User: What surface of the target does this antibody Fv cover? The target is a SiaC family regulatory phosphoprotein domain-containing protein from Betaproteobacteria.

Target sequence: MQALHIPATKETPEVRLDPVNMSFHLSGESYPENAMAFYAPVRASLQSFLESPAVGSGVQAHFNLRYFNSASTKLIRALVGMLQQKAAEGIRIVAHWHHDPDDDMMAEFGADLKDEFDAIEFNLVASETV

Starting Fv: VH: QVQLVQSGAEVKKPGSSVKVSCKASGGDFFKYAYHWVRQAPGQGLEWIGRILQLQDTTNYNQKFKGRATITADKSTSTAYMELSSLRSEDTAVYYCARGRRYHSSYVAYWGQGTLVTVSS VL: QIQLTQSPSSLSASVGDRVTITCSASSSVRRMRWYQQKPGKAPKAWIYYTNNLQSGVPSRFSGSGSGTDYTLTISSLQPEDFATYYCQQGRYGILTFGGGTKVEIK

Modelled complex:
């Protein structure tokens, strides 16, 4: 099972796959010039991670995004959809969607994901950003 | 410090159009939602619409759909609201506003307002 | 679009009085915001996320509510609280304002 760490840039989020803690992290801001090129290796790595027998112990996912553009929206939803597929197979997937309480779009987007992806134990976490 | 500086007062004839500008300071202009709100003399606040630049989304109060056009220019950090087919009841102070956060519908920073007077 | 009905439209009260302003939505909203506006000035952000005070807002102000029914309360009215207060919702990026409540001192 392979770890992945993509450091954050001004335009792309930090990505972390942690096989020790069985966790996936996506944090920062996402408006890359080519969203498909950025997210292609993320999707491939997450797919390999989710196919591991080790996911039987459960998976934690953490989304802490301050901003993402329309191109990234579709790809972020695709990542959550991969988690949903494994959750529907009976794997415990716990997702944490962090949002600033003053960011209505992020809060509403998280709420819509929670409603759509009902096999995931999806938690909306209001937290103030500095 | 966030500042929203609007263009000056305008006097317009019925049937014409007006375009109000709102220049933003403080960086990251293209990430923030910008809202337009008006207030007719002695009346309450009325939301016109908003723009989310990187989401390529514009939303309008149904009352103004077809007459209002909200745009932004990233290179000058300026948002615009154009209202066409002006009538006397469009006489109001027009405000631009944005929130503390990128996608906030809670508008914390307000421009100084632009008086638009529509008279024959 | 969600309509907001504020009540009362105006009120007169004495310094020290408890003042309650209500805002009813035509359908459920997640959060209510409140603005204070003094004559000749732009509105000021006052309460966000239903019950959070904007920085610099005195603790005598509070907000509460859920679903369709929300309130703004001033526990002990002060002379500087003369203003018009507006509620506002922004669900799915569509903003609507209440009609305002003008608070006057007797």
């Amino acid at each position: 099972m392979q770890a992945l760490h993509i450091p954050a840039t001004k335009e792309t989020p930090e990505v972390r796959l942690d096989p020790v803690n069985m966790s996936f992290h996506l944090s920062g801001e996402s408006y890359p010039e080519n969203a498909m090129a950025f997210y292609a290796p993320v999707r491939a790595s997450l797919q390999s991670f989710l196919e591991s027998p080790a996911v039987g112990s459960g998976v934690q996912a953490h989304f802490n995004l301050r901003y993402f553009n329309s191109a990234s929206t579709k790809l972020i939803r695709a990542l959550v959809g991969m988690l949903q597929q494994k959750a529907a197979e009976g794997i415990r997937i716990v997702a944490h969607w962090h949002h600033d309480p003053d960011d209505d779009m992020m809060a509403e987007f998280g709420a819509d994901l929670k409603d759509e992806f009902d096999a995931i134990e999806f938690n909306l976490v209001a937290s103030e950003t500095v | 410090q966030v500042q929203l500086v609007q263009s000056g007062a305008e006097v317009k004839k019925p049937g014409s159009s007006v375009k109000v500008s709102c220049k933003a300071s403080g960086g990251d202009f293209f990430k923030y939602a910008y809202h337009w709100v008006r207030q007719a003399p002695g009346q309450g606040l009325e939301w016109i619409g908003r723009i989310l630049q990187l989401q390529d989304t514009t939303n309008y109060n149904q009352k103004f759909k077809g007459r209002a056009t909200i745009t932004a220019d990233k290179s000058t950090s300026t948002a615009y609201m154009e209202l066409s087919s002006l009538r006397s009841e469009d006489t109001a102070v027009y405000y631009c506003a944005r929130g503390r956060r990128y996608h906030s519908s809670y508008v914390a920073y307000w421009g100084q307002g632009t008086l638009v007077t529509v008279s024959s | 679009q969600i309509q907001l009905t504020q009540s009362p439209s105006s009120l007169s009260a004495s310094v020290g009085d408890r003042v309650t302003i209500t805002c009813s939505a035509s359908s459920s909203v997640r959060r209510m915001r409140w603005y204070q506006q003094k004559p000749g000035k732009a509105p000021k952000a006052w309460i966000y996320y239903t019950n959070n005070l904007q920085s610099g807002v005195p603790s005598r102000f509070s907000g509460s509510g859920s679903g369709t029914d929300y309130t703004l309360t001033i526990s002990s009215l002060q002379p500087e609280d003369f203003a018009t207060y507006y509620c506002q919702q922004g669900r799915y990026g569509i903003l609507t304002f209440g009609g305002g409540t003008k608070v006057e001192i007797k």

Advisor: It covers an acidic stretch of loop and helix around target D100 to E108, and neighbouring loops bearing E29, Y31 and Y67. Every binding verdict here is a prediction from a modelled interface, with structures and outcomes alike computed rather than measured.

HC and LC mark the binder's heavy and light chains, each numbered sequentially. Each trial is compared with the parent, the best design so far.

User: What do LC R33→T and LC G90→K do together?

Advisor: Computed binding stays about level, so the parent stands. LC R33 loses its salt bridge to target D104, and the new lysine only grazes that aspartate. Gains elsewhere, including a salt bridge from HC R101 to target D102, may compensate.

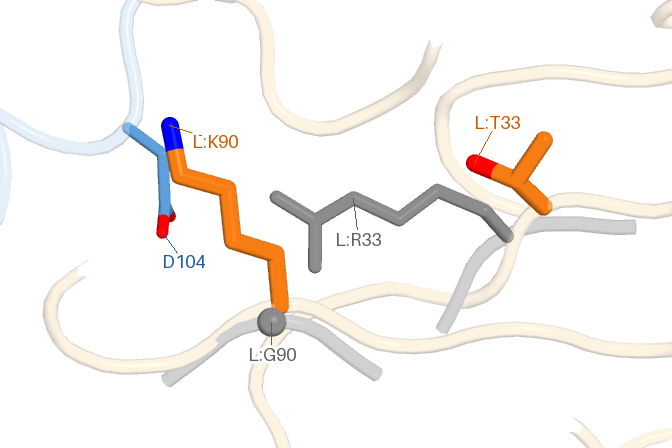
LC R33→T and LC G90→K beside target D104, with old side chains gray, new ones orange and target residues blue. In every panel, a dashed line is a polar contact in that particular model; only those that persist from model to model count as bonds in the text.

User: How about HC Q55→S?

Advisor: The predicted effect is strongly negative. The glutamine hydrogen-bonds to the backbone of target F68 and rests against N69 and M105. The serine variant yields no reliable model of the complex, so the cause is uncertain.

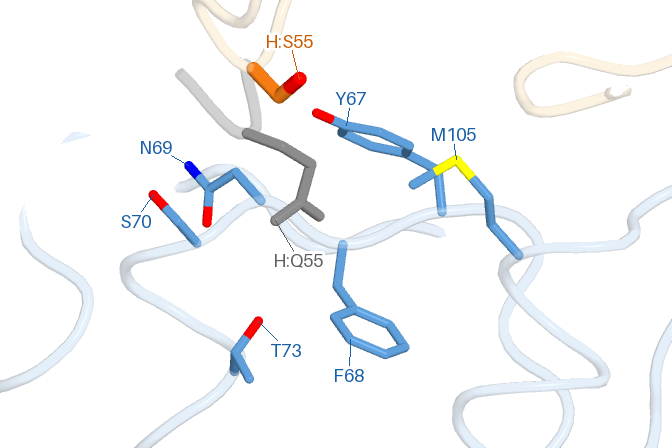
HC Q55→S near target F68, N69 and M105.

User: And HC H103→K?

Advisor: This is expected to be a weaker binder. The histidine lies against target Y67, D103 and M105 and hydrogen-bonds to D103. The lysine variant cannot be placed reliably, but nearby acid evidently does not guarantee that a positive charge helps.

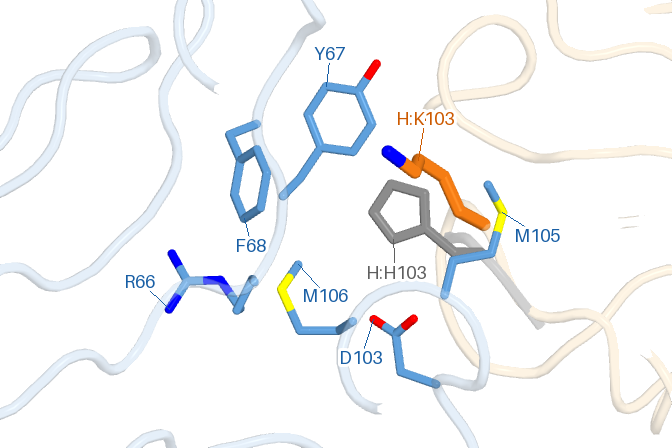
HC H103→K among target Y67, D103 and M105.

User: What happens with HC Y102→P?

Advisor: Computed binding goes down. The tyrosine hydrogen-bonds to target E29 and leans on R66 and Y67. Proline cannot make that bond and restricts the backbone, which may not suit this parent's loop, though there is no dependable structure to check.

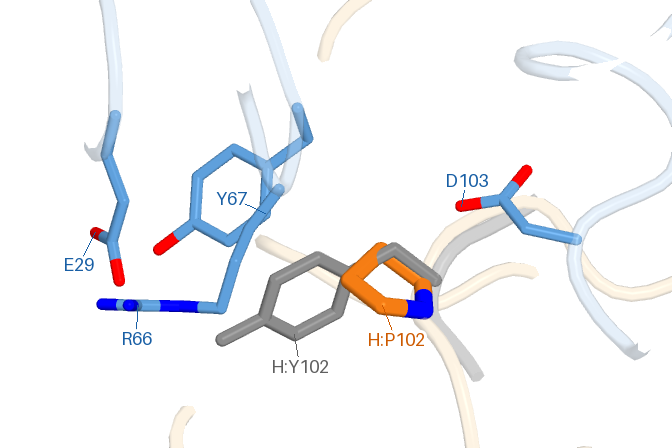
HC Y102→P with target E29, R66 and Y67.

User: What about HC D56→E with HC S105→Y?

Advisor: The modelled interaction gets stronger, and this becomes the parent. HC Y105 keeps the backbone hydrogen bond to target D104, while its larger side chain reaches M105 and hydrogen-bonds to E108. HC H103 also gains backbone bonds with target D104 and M105. HC 56 only brushes target S70 either way, so the tyrosine has the more visible role, but the trial does not separate the substitutions.

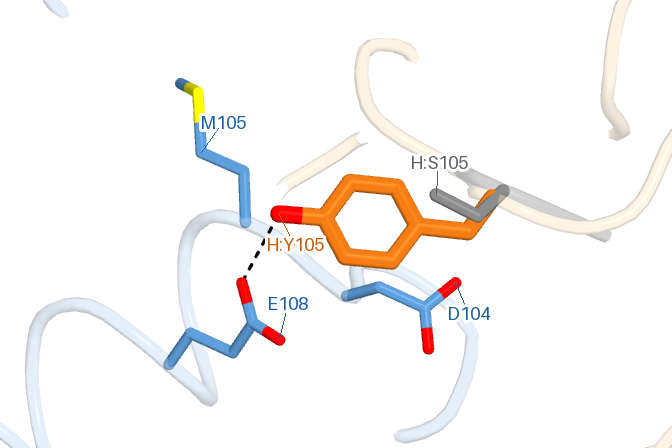
HC S105→Y beside target D104, M105 and E108.

User: How do HC L52→Y and HC R100→K fare?

Advisor: Computed binding falls sharply. The lysine retains the salt bridge to target D102, and the tyrosine makes fuller contact with target M105 than leucine does. However, HC F30 leaves target Y31 and HC Y105 leaves target E108, suggesting that the pair disturbs the wider fit.

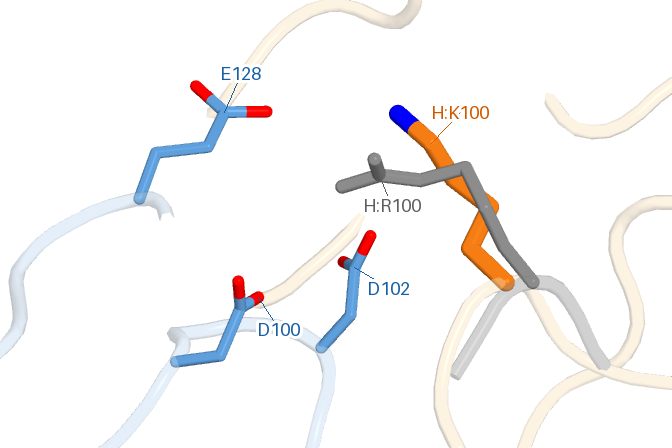
HC R100→K near target D100, D102 and E128.

User: And HC K31→R with HC Y105→R?

Advisor: A much weaker binder is expected. In the parent, HC K31 pairs with target E29 and touches Y31, while HC Y105 covers target D104, M105 and E108. Arginine may fit poorly at either site, but no trustworthy structure emerges to say which.

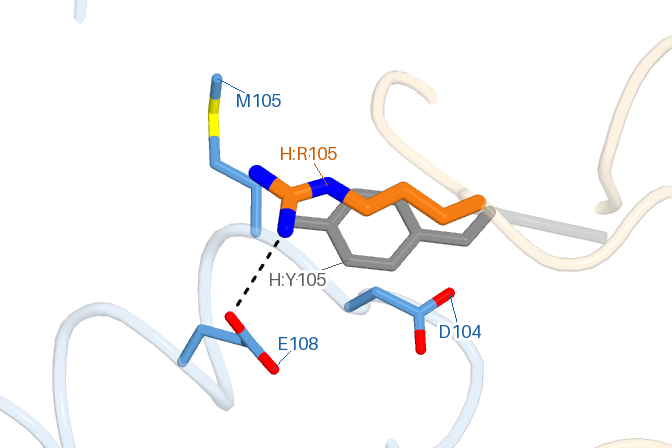
HC Y105→R with target D104, M105 and E108.

User: What comes of HC H103→N with LC Y49→I?

Advisor: The predicted effect is negative. Asparagine keeps the hydrogen bond to target D103 but lacks histidine's contact with M106 and its backbone bonds to D104 and M105. LC Y92 also loses its bond to target D112. New contacts from the isoleucine to target P101 and D102 apparently fail to compensate.

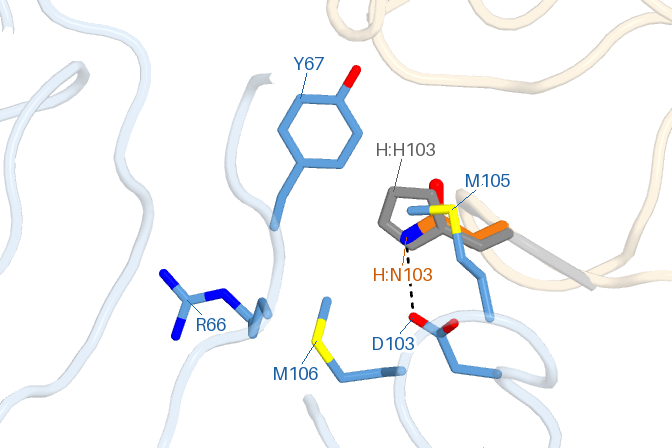
HC H103→N among target Y67, D103, M105 and M106.

User: What about HC Q55→A with LC Y92→R?

Advisor: The modelled interaction is essentially unchanged, and neither is kept. Alanine gives up the bond to target F68 and the contacts with N69 and M105. The arginine keeps a backbone bond to target E108 and turns a hydrogen bond with D112 into a salt bridge. Given the serine result at HC 55, a gain may be offsetting a loss.

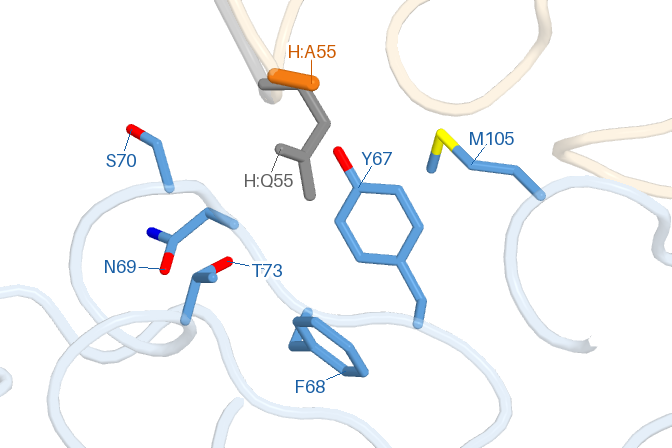
HC Q55→A near target Y67, F68, N69 and M105.

User: And HC Q55→H with HC Y105→I?

Advisor: Computed binding drops. Histidine touches target N69 and S70 but misses the F68 backbone, while isoleucine holds target D104 without reaching M105 or E108. HC H103 loses its backbone bonds too. Either substitution could be responsible.

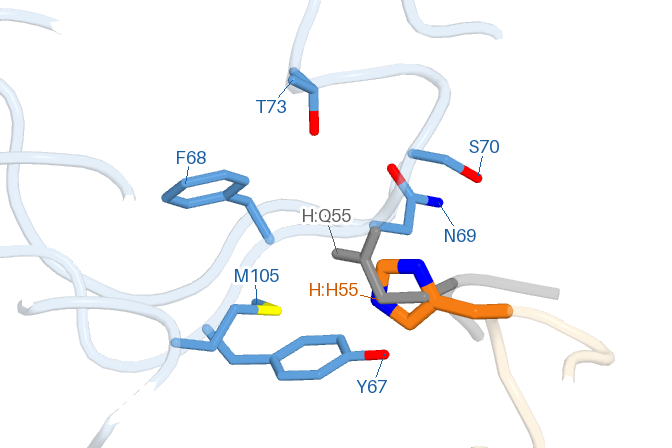
HC Q55→H beside target F68, N69 and S70.

User: What does HC Y106→N do?

Advisor: The predicted effect is positive, and the substitution is carried forward. The tyrosine rests on target D102, whereas asparagine only skims D102 and D104. HC R101 gains a hydrogen bond to target T129 and HC S104 settles against target D102, so removing bulk may help the neighbours fit.

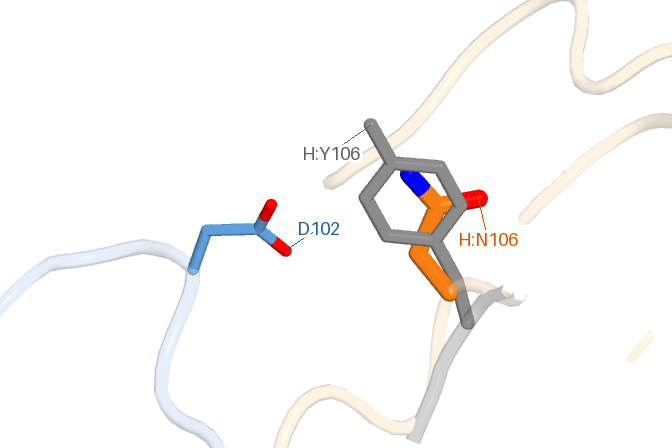
HC Y106→N next to target D102.

User: How about HC S104→H?

Advisor: The modelled interaction gets far weaker. The serine sits against target D102 and hydrogen-bonds to its backbone. A ring may be too large there, although the variant has no reliable structure to confirm it.

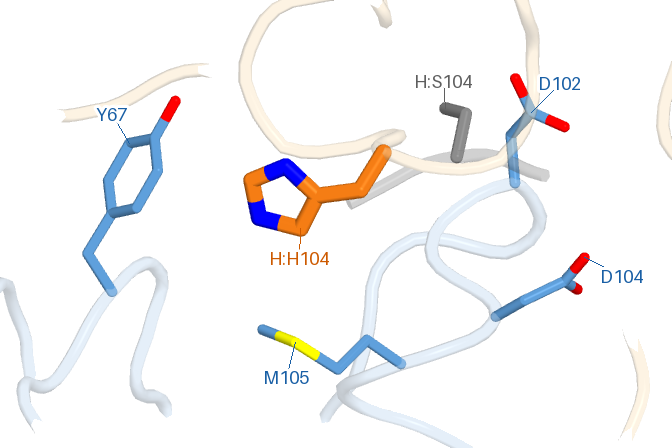
HC S104→H near target D102, D104 and M105.

User: And HC L54→Q?

Advisor: The predicted effect is roughly neutral, so leucine stays. Glutamine gives up leucine's contact with target Y31 but adds a hydrogen bond to Y67 and a backbone bond with S70. Polar bonding seems to balance the lost hydrophobic contact.

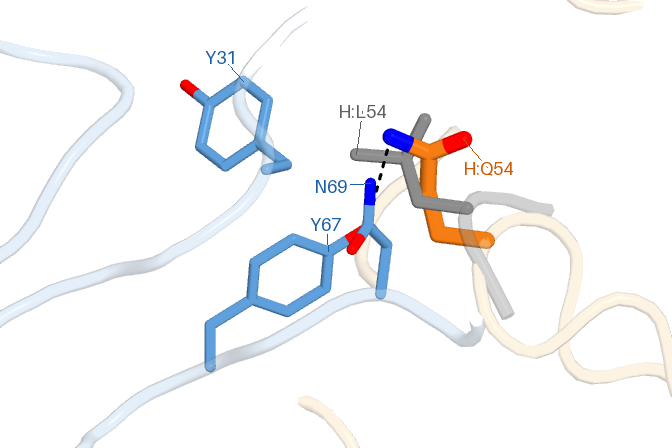
HC L54→Q with target Y31, Y67 and N69.

User: What happens when HC Y102→P comes with HC H103→S?

Advisor: Computed binding goes up, and both enter the parent. Proline keeps contact with target Y67 while losing E29 and R66. Serine preserves the hydrogen bond to target D103 and bonds backbone to backbone with M105. HC K31 gains a bond to target Y31, and HC L54 reaches target F68. Since proline alone is unfavourable in the starting design, it may need the smaller neighbour, though the intervening substitutions could also matter.

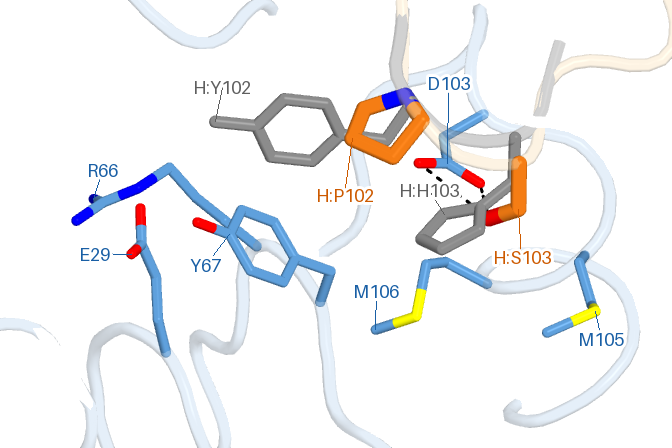
HC Y102→P and HC H103→S among target E29, Y67, D103 and M105.

User: What about HC L54→T with HC S103→K?

Advisor: This variant is expected to bind more weakly. Threonine bonds to target Y67 and S70 but loses leucine's contacts with Y31, F68 and N69. Lysine reaches the backbone of target F68 yet drops the D103 bond, and HC K31 loses its bonds to target Y31 and Y67. The losses appear to outweigh the gains.

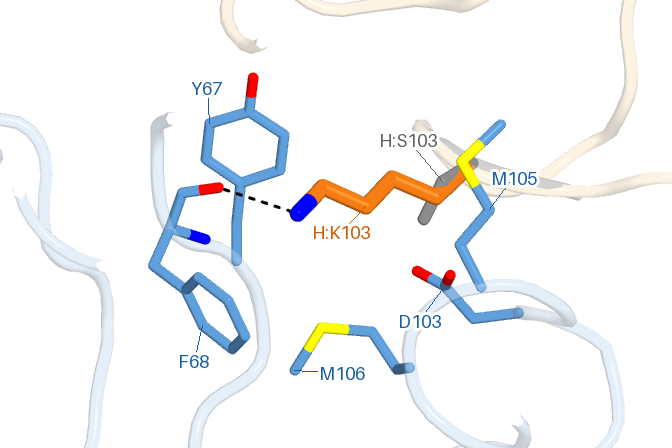
HC S103→K near target Y67, F68, D103 and M105.

User: And HC L54→V with LC R30→Y?

Advisor: The modelled interaction weakens. The shorter valine touches target Y31 and Y67 but no longer F68 or N69. LC R30 forms salt bridges with target E108, D112 and D115, where tyrosine offers only packing and hydrogen bonds. LC R31 also loses its bridge to target E108. Lost reach and lost charge are both plausible causes.

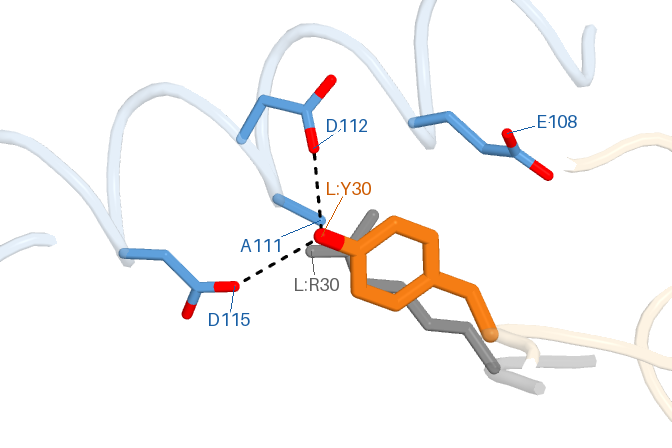
LC R30→Y beside target E108, A111, D112 and D115.

User: Which variant ranks highest overall?

Advisor: The one carrying HC D56→E, Y102→P, H103→S, S105→Y and Y106→N, with LC unchanged. It is expected to be a much stronger binder than the start, and its interface is modelled with confidence.

Its sequence: VH: QVQLVQSGAEVKKPGSSVKVSCKASGGDFFKYAYHWVRQAPGQGLEWIGRILQLQETTNYNQKFKGRATITADKSTSTAYMELSSLRSEDTAVYYCARGRRPSSYNVAYWGQGTLVTVSS VL: QIQLTQSPSSLSASVGDRVTITCSASSSVRRMRWYQQKPGKAPKAWIYYTNNLQSGVPSRFSGSGSGTDYTLTISSLQPEDFATYYCQQGRYGILTFGGGTKVEIK

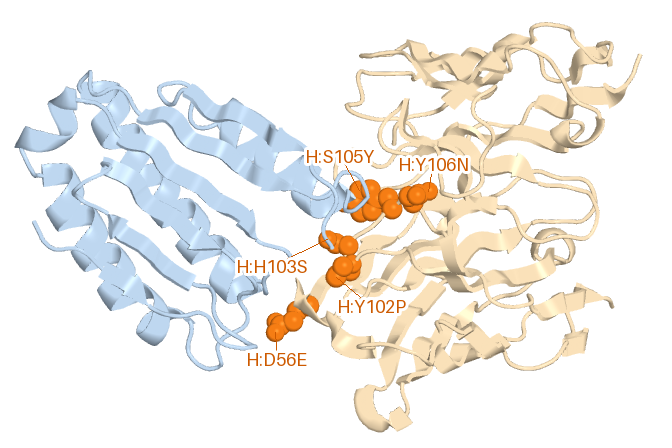
The whole final complex, with the target pale blue, the binder pale orange and side chains that differ from the start as orange spheres.

User: What does this target want from a binder?

Advisor: The predictions favor positive side chains placed against particular acids. In the top design, HC K31 meets target E29, HC R100 and R101 meet target D102, E128 and D100, and LC R30, R31 and R33 face the target's acids from D104 to D115.

Within HC 102 to 106, fit seems to matter more than charge. The favored run is proline paired with serine, another serine, tyrosine, then asparagine. The small polar residues hydrogen-bond along target D102 to M105, and the tyrosine lies on D104 and M105. Nearby, leucine at HC 54 covers target Y31 and Y67, with glutamine about as good where tried, and glutamine at HC 55 reaches the backbone of target F68.

The predictions argue against lysine at HC 103, histidine at HC 104, serine at HC 55 and proline at HC 102 in the otherwise unchanged loop. Replacing HC Y105, HC R100 or LC R30 also looks risky, though that evidence comes only from paired substitutions.